Designing a minibinder against a DUF3833 domain-containing protein

The most distinctive residue at this site is a tryptophan on one of the target's strands, where both helices of the starting binder meet it. The target is a DUF3833 domain-containing protein from Terasakiispira papahanaumokuakeensis, and the binder has 63 residues. All structures and binding effects described here are computed predictions, not measurements.

Target sequence: MGILKVKSWHIACGLLFVGLVGCSSPEVRDYENTTPQFDIQSYFAGQTWASGMVQDFSGEVTRRFTVSIEGHTDAKGHFIMDEHFQYANGETSQRVWTFKPVDEHCFEGSAADVIGTAYACQYGHAVHMNYDLSVELDKGDYWTFAIEDWLYLQPDGTVLNRSTMRKWGFSVGSITISFSKQAPRTAGSE

Starting binder: DDDDDDSMLDIIIGDNEKLLRALEASLAAKEADPDADPEEIENLRRFIAQVRRSIERKRRRRQ

This is the structural model for those sequences.
């Protein structure tokens, strides 16, 4: 009873399983055995540079920006990230993160425009972070967005970051960022 | 009332009127779906109302 019928059914079942796997979302712990190991405090210590863009819900690029980031650990063991944004239109902004370690993998974060506590965890090459961001839309009118950040340390020492932004469950946009420990060069000026 | 109105909303979500049309289309689709979650429908209605208020506030500042 070793006939082709069994092989055909295995092929059909395999196709069905591929379809089902496409419905699940990864957990950050799924990456725990991957390399290089992404340690937030070690990677972002000192100077880091980033380049990124915001896309709206339709995928249209609405903003491009660079970031200069200074990171250091204070005497209490809290990690401070001072982020200076420069937007393509010439505007700037600043955000200062404080991350308090809660265990060997996870941190509780805070910043002036974050409501409550941000939660960040590092496993293998990956970091997952989520928080509620308060954004001033008009003078005195603030909206809250749910932010989910995924960061992935690359073999070359850069980091790729994909963020999603939601309002009451609706995906309103995304952010893509590349981080590097090397200062950017201005290609058009030379 | 002639401040720059290049708010973080314009940076994050872009054109409010384009977003409003997309939210209204999504609401219409969910209202026609017998399996749609009532909480998602209510959340869309709240979001639509908030976007409409933002559009109206911007129009008032320009007058």
């Amino acid at each position: 009873m070793g006939i082709l019928k069994v092989k055909s059914w295995h092929i059909a079942c395999g196709l069905l399983f591929v379809g089902l796997v496409g419905c699940s979302s990864p957990e950050v712990r799924d990456y725990e055995n991957t390399t290089p190991q992404f340690d937030i405090q070690s990677y972002f210590a000192g100077q880091t540079w980033a380049s990124g863009m915001v896309q709206d819900f339709s995928g249209e690029v609405t903003r491009r920006f660079t970031v200069s980031i200074e990171g250091h650990t204070d005497a209490k063991g809290h990690f401070i990230m001072d982020e200076h944004f420069q937007y393509a239109n010439g505007e700037t902004s600043q955000r200062v993160w404080t991350f308090k370690p809660v265990d060997e993998h996870c941190f509780e974060g805070s910043a002036a425009d974050v409501i409550g506590t941000a939660y960040a965890c590092q496993y293998g090459h990956a970091v997952h972070m989520n928080y509620d961001l308060s954004v001033e839309l008009d003078k005195g009118d603030y909206w809250t967005f749910a932010i989910e950040d995924w960061l992935y340390l690359q073999p070359d020492g850069t980091v790729l970051n994909r963020s999603t932004m939601r309002k009451w469950g609706f995906s309103v946009g995304s952010i893509t960022i590349s981080f590097s420990k090397q200062a950017p060069r201005t290609a058009g000026s030379e | 009332d002639d401040d720059d109105d290049d708010s973080m909303l314009d940076i994050i979500i872009g054109d409010n009127e384009k977003l409003l049309r997309a939210l209204e289309a999504s609401l219409a689709a969910k209202e026609a779906d017998p399996d749609a979650d009532p909480e998602e429908i209510e959340n869309l209605r709240r979001f639509i109302a908030q976007v409409r208020r933002s559009i109206e506030r911007k129009r008032r500042r320009r007058q």

That tryptophan is W143. The target's loops add the aromatics F57 and W168, and F170 sits on a strand. At the start, the binder's helix 1 brings L9 and I13 against W143, L19 and A22 against F57, and L23 against F170. Helix 2 reaches W143 through F47, Q50 and V51, and pairs arginines with the target's D138 and D141. Each mutant is built on the best design so far, called the reference, and compared with it.

1. F47I/Q50R is predicted to be harmful. In the reference, F47 on helix 2 lies among the target's W143, K167, W168, F170 and V172, while Q50 rests against both tryptophans. The mutant has no reliable docked structure. Isoleucine may fill the aromatic pocket poorly, and arginine may be repelled by K167, but the two effects cannot be separated.

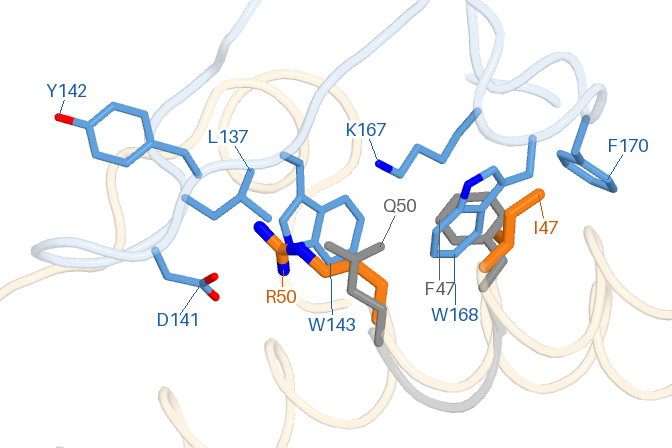
F47I/Q50R laid onto the reference pose near the target's W143, K167, W168 and F170, with old side chains gray, new ones orange and target residues blue. Only one of the repeated predictions is pictured each time, with dashes for its possible hydrogen bonds; the discussion ignores those that don't recur across predictions.

2. D6N/Q50W is predicted to be harmless, with no real gain either. On helix 1, D6 sits near the target's like-charged E91, whereas N6 makes no lasting contact. The binder docks differently, with W50 lying against the target's F57 and L137 and hydrogen bonding to D138. This says little about whether tryptophan would fit where Q50 sits. The reference stays.

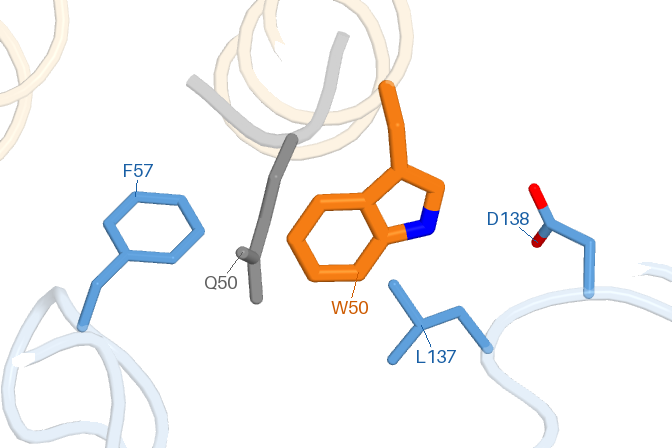
Q50W with the target's F57, L137 and D138, the old binder laid onto the new pose.

3. With S7M/L23I, both on helix 1, the predicted effect is neutral. S7 only grazes the target's E136, and M7 only grazes R63 and E91. I23 keeps leucine's contact with the target's F170, as one might expect from a hydrophobe of the same size. The binder's D6 is no longer near E91, to no evident benefit. Neither change is kept.

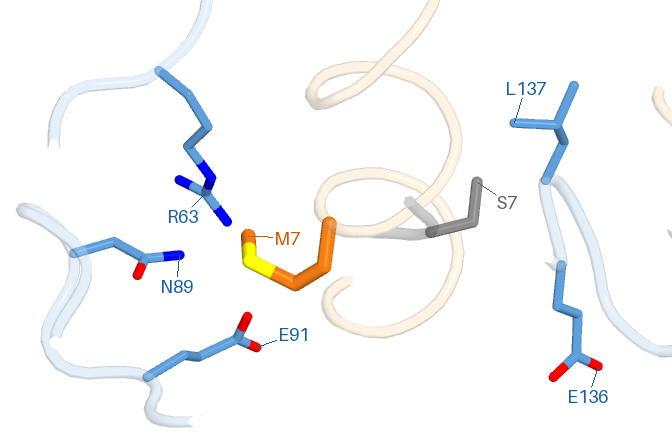
S7M near the target's R63, E91 and E136.

4. L9F/K18E also comes out as harmless in the prediction. F9 keeps L9's contacts with the target's L137 and W143 but loses F145. E18 still touches F57, while giving up lysine's salt bridges to D56 and E60 and its hydrogen bond to S58. The pose shifts, and other helix 1 contacts may compensate: N16 reaches F57, L19 reaches V172, and A22 moves from F57 to F170. The reference is unchanged.

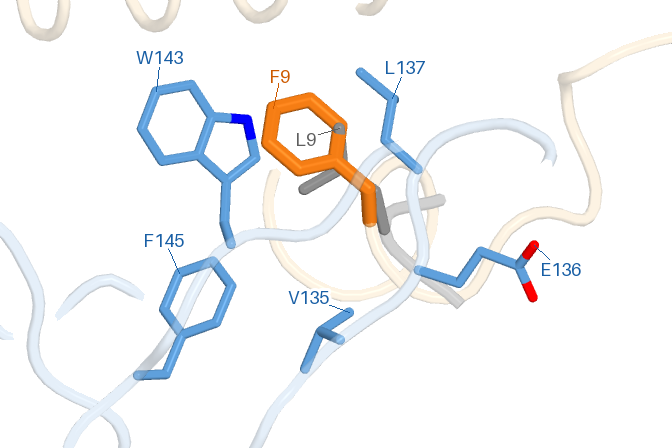
L9F beside the target's L137, W143 and F145.

5. F47Y alone is predicted to be harmful. It adds only a hydroxyl to the ring nestled among the target's W143, W168, F170 and V172, yet no dependable pose remains. Presumably the pocket lacks either room or a hydrogen-bond partner for that group. Isoleucine may likewise have been a poor fit in mutant 1. F47 stays.

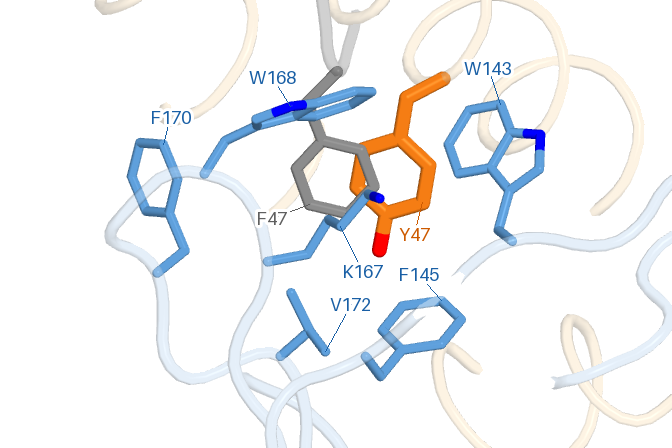
F47Y among the target's W143, K167, W168, F170 and V172.

6. For D3L/V51A, the prediction is harmful. D3, near the binder's N terminus, has no stable contact to lose, whereas V51 on helix 2 leans on the target's W143. The mutant's placement is uncertain. Trimming valine probably removes useful hydrophobic cover from the indole, although an effect of L3 cannot be excluded. Both changes are dropped.

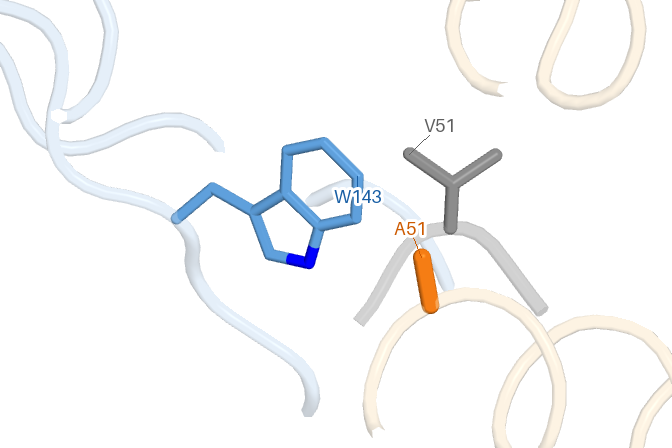
V51A laid onto the reference pose beside the target's W143.

7. N43Y/Q50N is predicted to be harmful and is discarded. Both original residues lie on helix 2 and touch the target's W168, with Q50 also meeting W143. Without a trustworthy pose for the mutant, the cause is a guess: tyrosine may crowd W168, or asparagine may be too short to reach both rings.

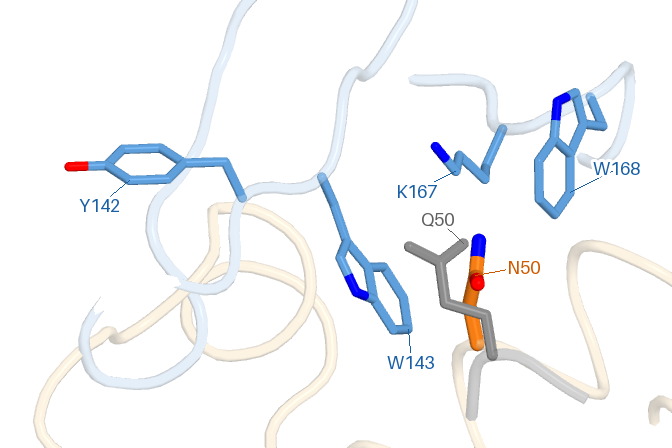
Q50N laid onto the reference pose near the target's W143, K167 and W168.

8. D6E/D10N makes no appreciable predicted difference. E6 has no regular partner, where D6 is close to the target's E91, and position 10 merely brushes T62 with either side chain. This early stretch of helix 1 seems to contribute little. The binder's V51 also loses W143 at no apparent cost, which weakens the explanation offered for mutant 6. The reference stands.

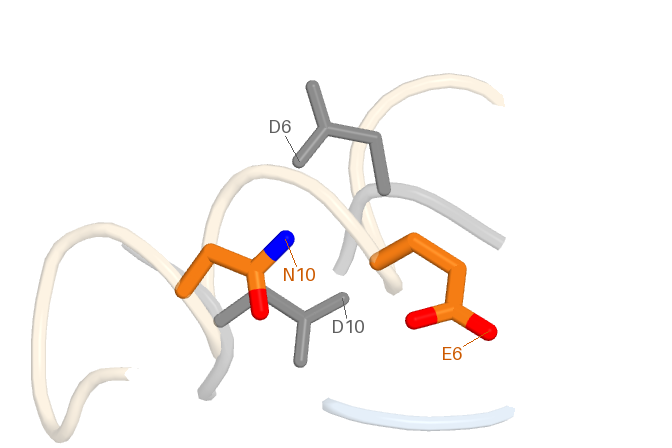
D6E/D10N with the old binder laid onto the new pose and no target residue close enough to draw.

9. The pair I12A/K58R is predicted to be harmless. I12 on helix 1 contacts the target's V135 and M165, while A12 has no persistent partner. Position 58 on helix 2 makes no consistent contact as lysine or arginine. The binder adopts another pose, suggesting that this hydrophobic contact is dispensable when it can settle elsewhere. Nothing is carried forward.

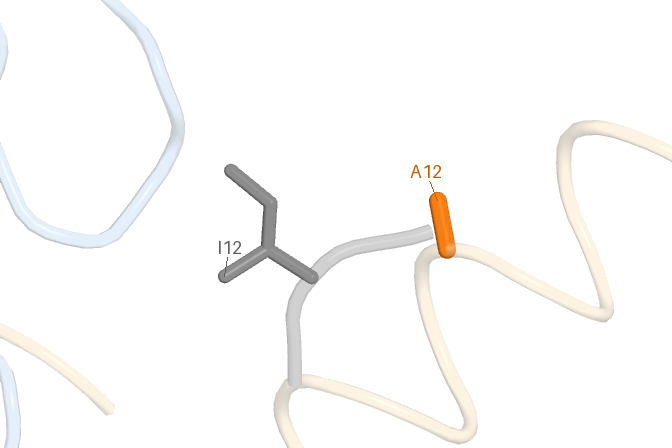
I12A with the old binder laid onto the new pose and no target residue within drawing distance.

10. N16L is predicted to be helpful and becomes the reference. N16 on helix 1 has no regular target contact, but L16 sits against W143, offering the indole a nonpolar surface in place of an amide. The pose shifts, and the binder's L9 leaves L137 and W143. On helix 2, S54 now hydrogen bonds to the target's D141, while K58 meets D138 and forms a salt bridge with D141. The benefit belongs to this one change, though it probably draws on both the new packing and the repositioning.

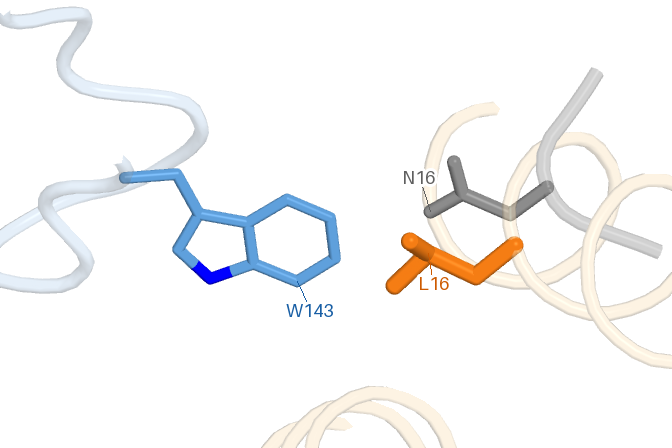
N16L beside the target's W143.

11. L23A/Q50Y is predicted to be very harmful. The reference has L23 against the target's F170 and Q50 against W143 and W168; the mutant cannot be placed with confidence. Alanine could leave a gap at F170, and tyrosine could crowd the tryptophans. Bulk is tolerated in mutant 2, but in another pose, so the blame remains unsettled. Neither change is retained.

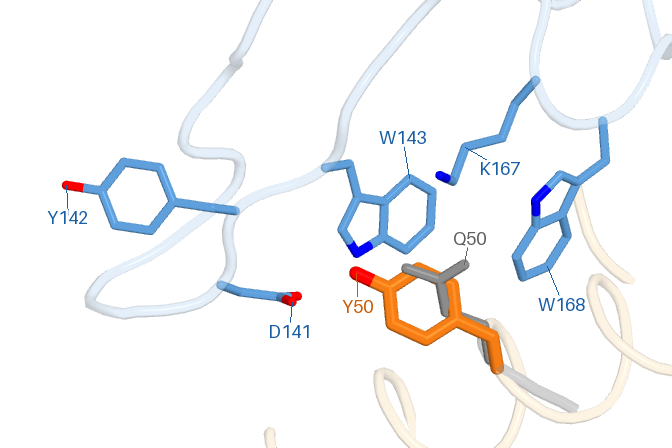
Q50Y laid onto the reference pose near the target's W143, K167 and W168.

12. I12L is harmless by prediction. Since the pose shift, I12 lies against the target's D138. Leucine keeps that contact and adds L137, without a discernible gain. Position 12 appears undemanding about side-chain shape, and the reference keeps isoleucine.

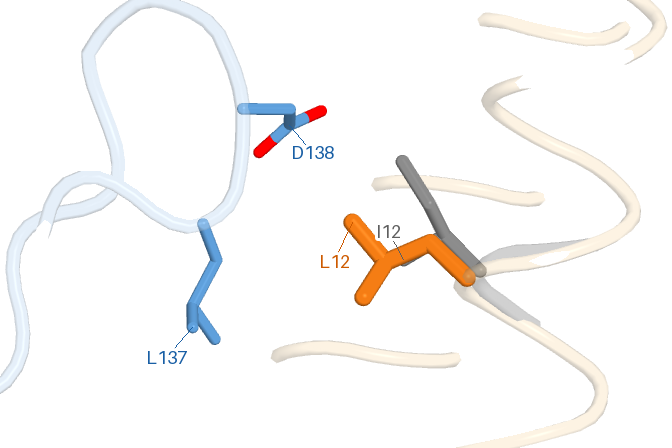
I12L next to the target's L137 and D138.

13. Q50E/R61K, both on helix 2, is predicted to be helpful, and both changes are kept. Where Q50 simply rests against the target's tryptophans, E50 hydrogen bonds to W143 and W168, stays against W143 and forms a salt bridge with K167. A carboxylate suits a spot ringed by indole NH groups and a lysine. K61 preserves arginine's salt bridge to D138 and adds a hydrogen bond to the K139 backbone. The binder's L19 also gains W143. E50 looks like the larger contributor, but neither change is tested alone.

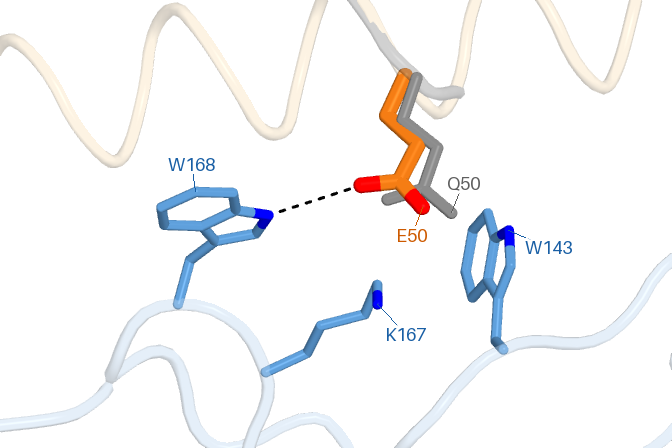
Q50E with the target's W143, K167 and W168.

14. For L23F/K61R, the predicted effect is severely harmful. L23 touches the target's F170 and K61 engages D138 and K139 in the reference, but the mutant yields no credible pose. Earlier references carry R61, so suspicion falls mainly on F23, which may be too bulky beside F170. That would fit the tolerance for isoleucine here, though it remains an inference. The reference holds.

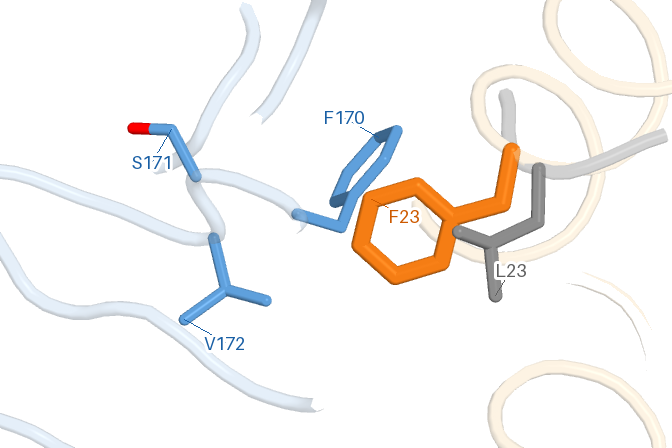
L23F laid onto the reference pose near the target's F170, S171 and V172.

15. I11K/S26L, on helix 1, is predicted to be helpful and becomes the reference. In the current pose, position 11 has no lasting target contact with either side chain. S26 only skims the target's F170, whereas L26 sits firmly against it, and the binder's E40 now meets that ring too. Better burial of F170 is the likely explanation, although K11 might contribute indirectly.

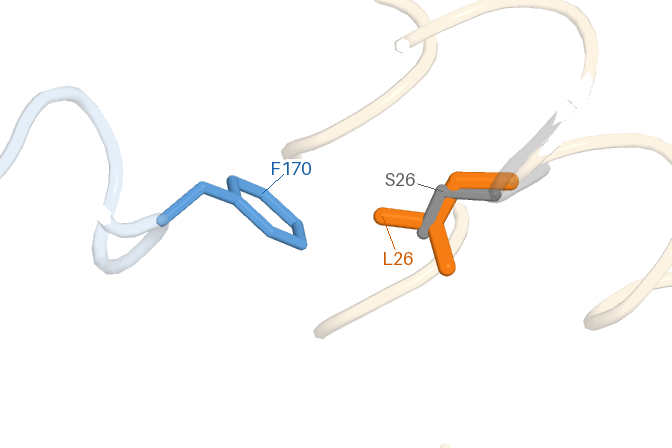
S26L beside the target's F170.

16. S54D is predicted to be very harmful and is rejected. S54 on helix 2 hydrogen bonds to the target's D141. D54 touches W143 but puts a negative charge next to D141, plausibly turning attraction into repulsion. The disturbance spreads: the binder's E50 loses its hydrogen bond and packing with W143, and L9 loses D138.

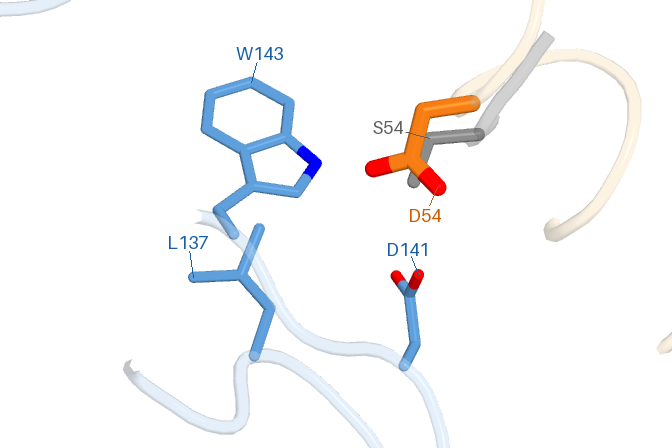
S54D near the target's L137, D141 and W143.

The best design is mutant 15, carrying I11K/N16L/S26L/Q50E/R61K. It is predicted to be far better than the start, with a confidently modelled interface.

Final binder: DDDDDDSMLDKIIGDLEKLLRALEALLAAKEADPDADPEEIENLRRFIAEVRRSIERKRRKRQ

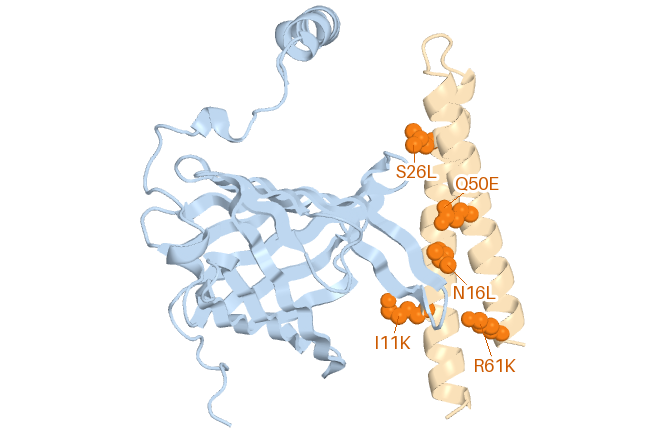
The final complex, with the target pale blue, the binder pale orange and side chains that differ from the start as orange spheres.

The predictions favor a binder that covers this target's aromatic residues with well-sized hydrophobes. Binder F47 is central, and L16, L19 and V51 join it around the target's W143. L26 and L44 cover F170, while L19 and A22 cover F57. Position 23 appears to prefer leucine or isoleucine, though the evidence comes from paired changes.

Around that core, the predictions favor complementary polar groups: glutamate at binder position 50 for the target's tryptophans and K167, a small hydrogen-bond donor at 54 for D141, and positive side chains at 58 and 61 for D138 and the acidic patch around it. Binder K18 pairs with D56 and E60, but seems less essential. The clearest things to avoid are a hydroxyl on the ring at 47 and a negative charge at 54.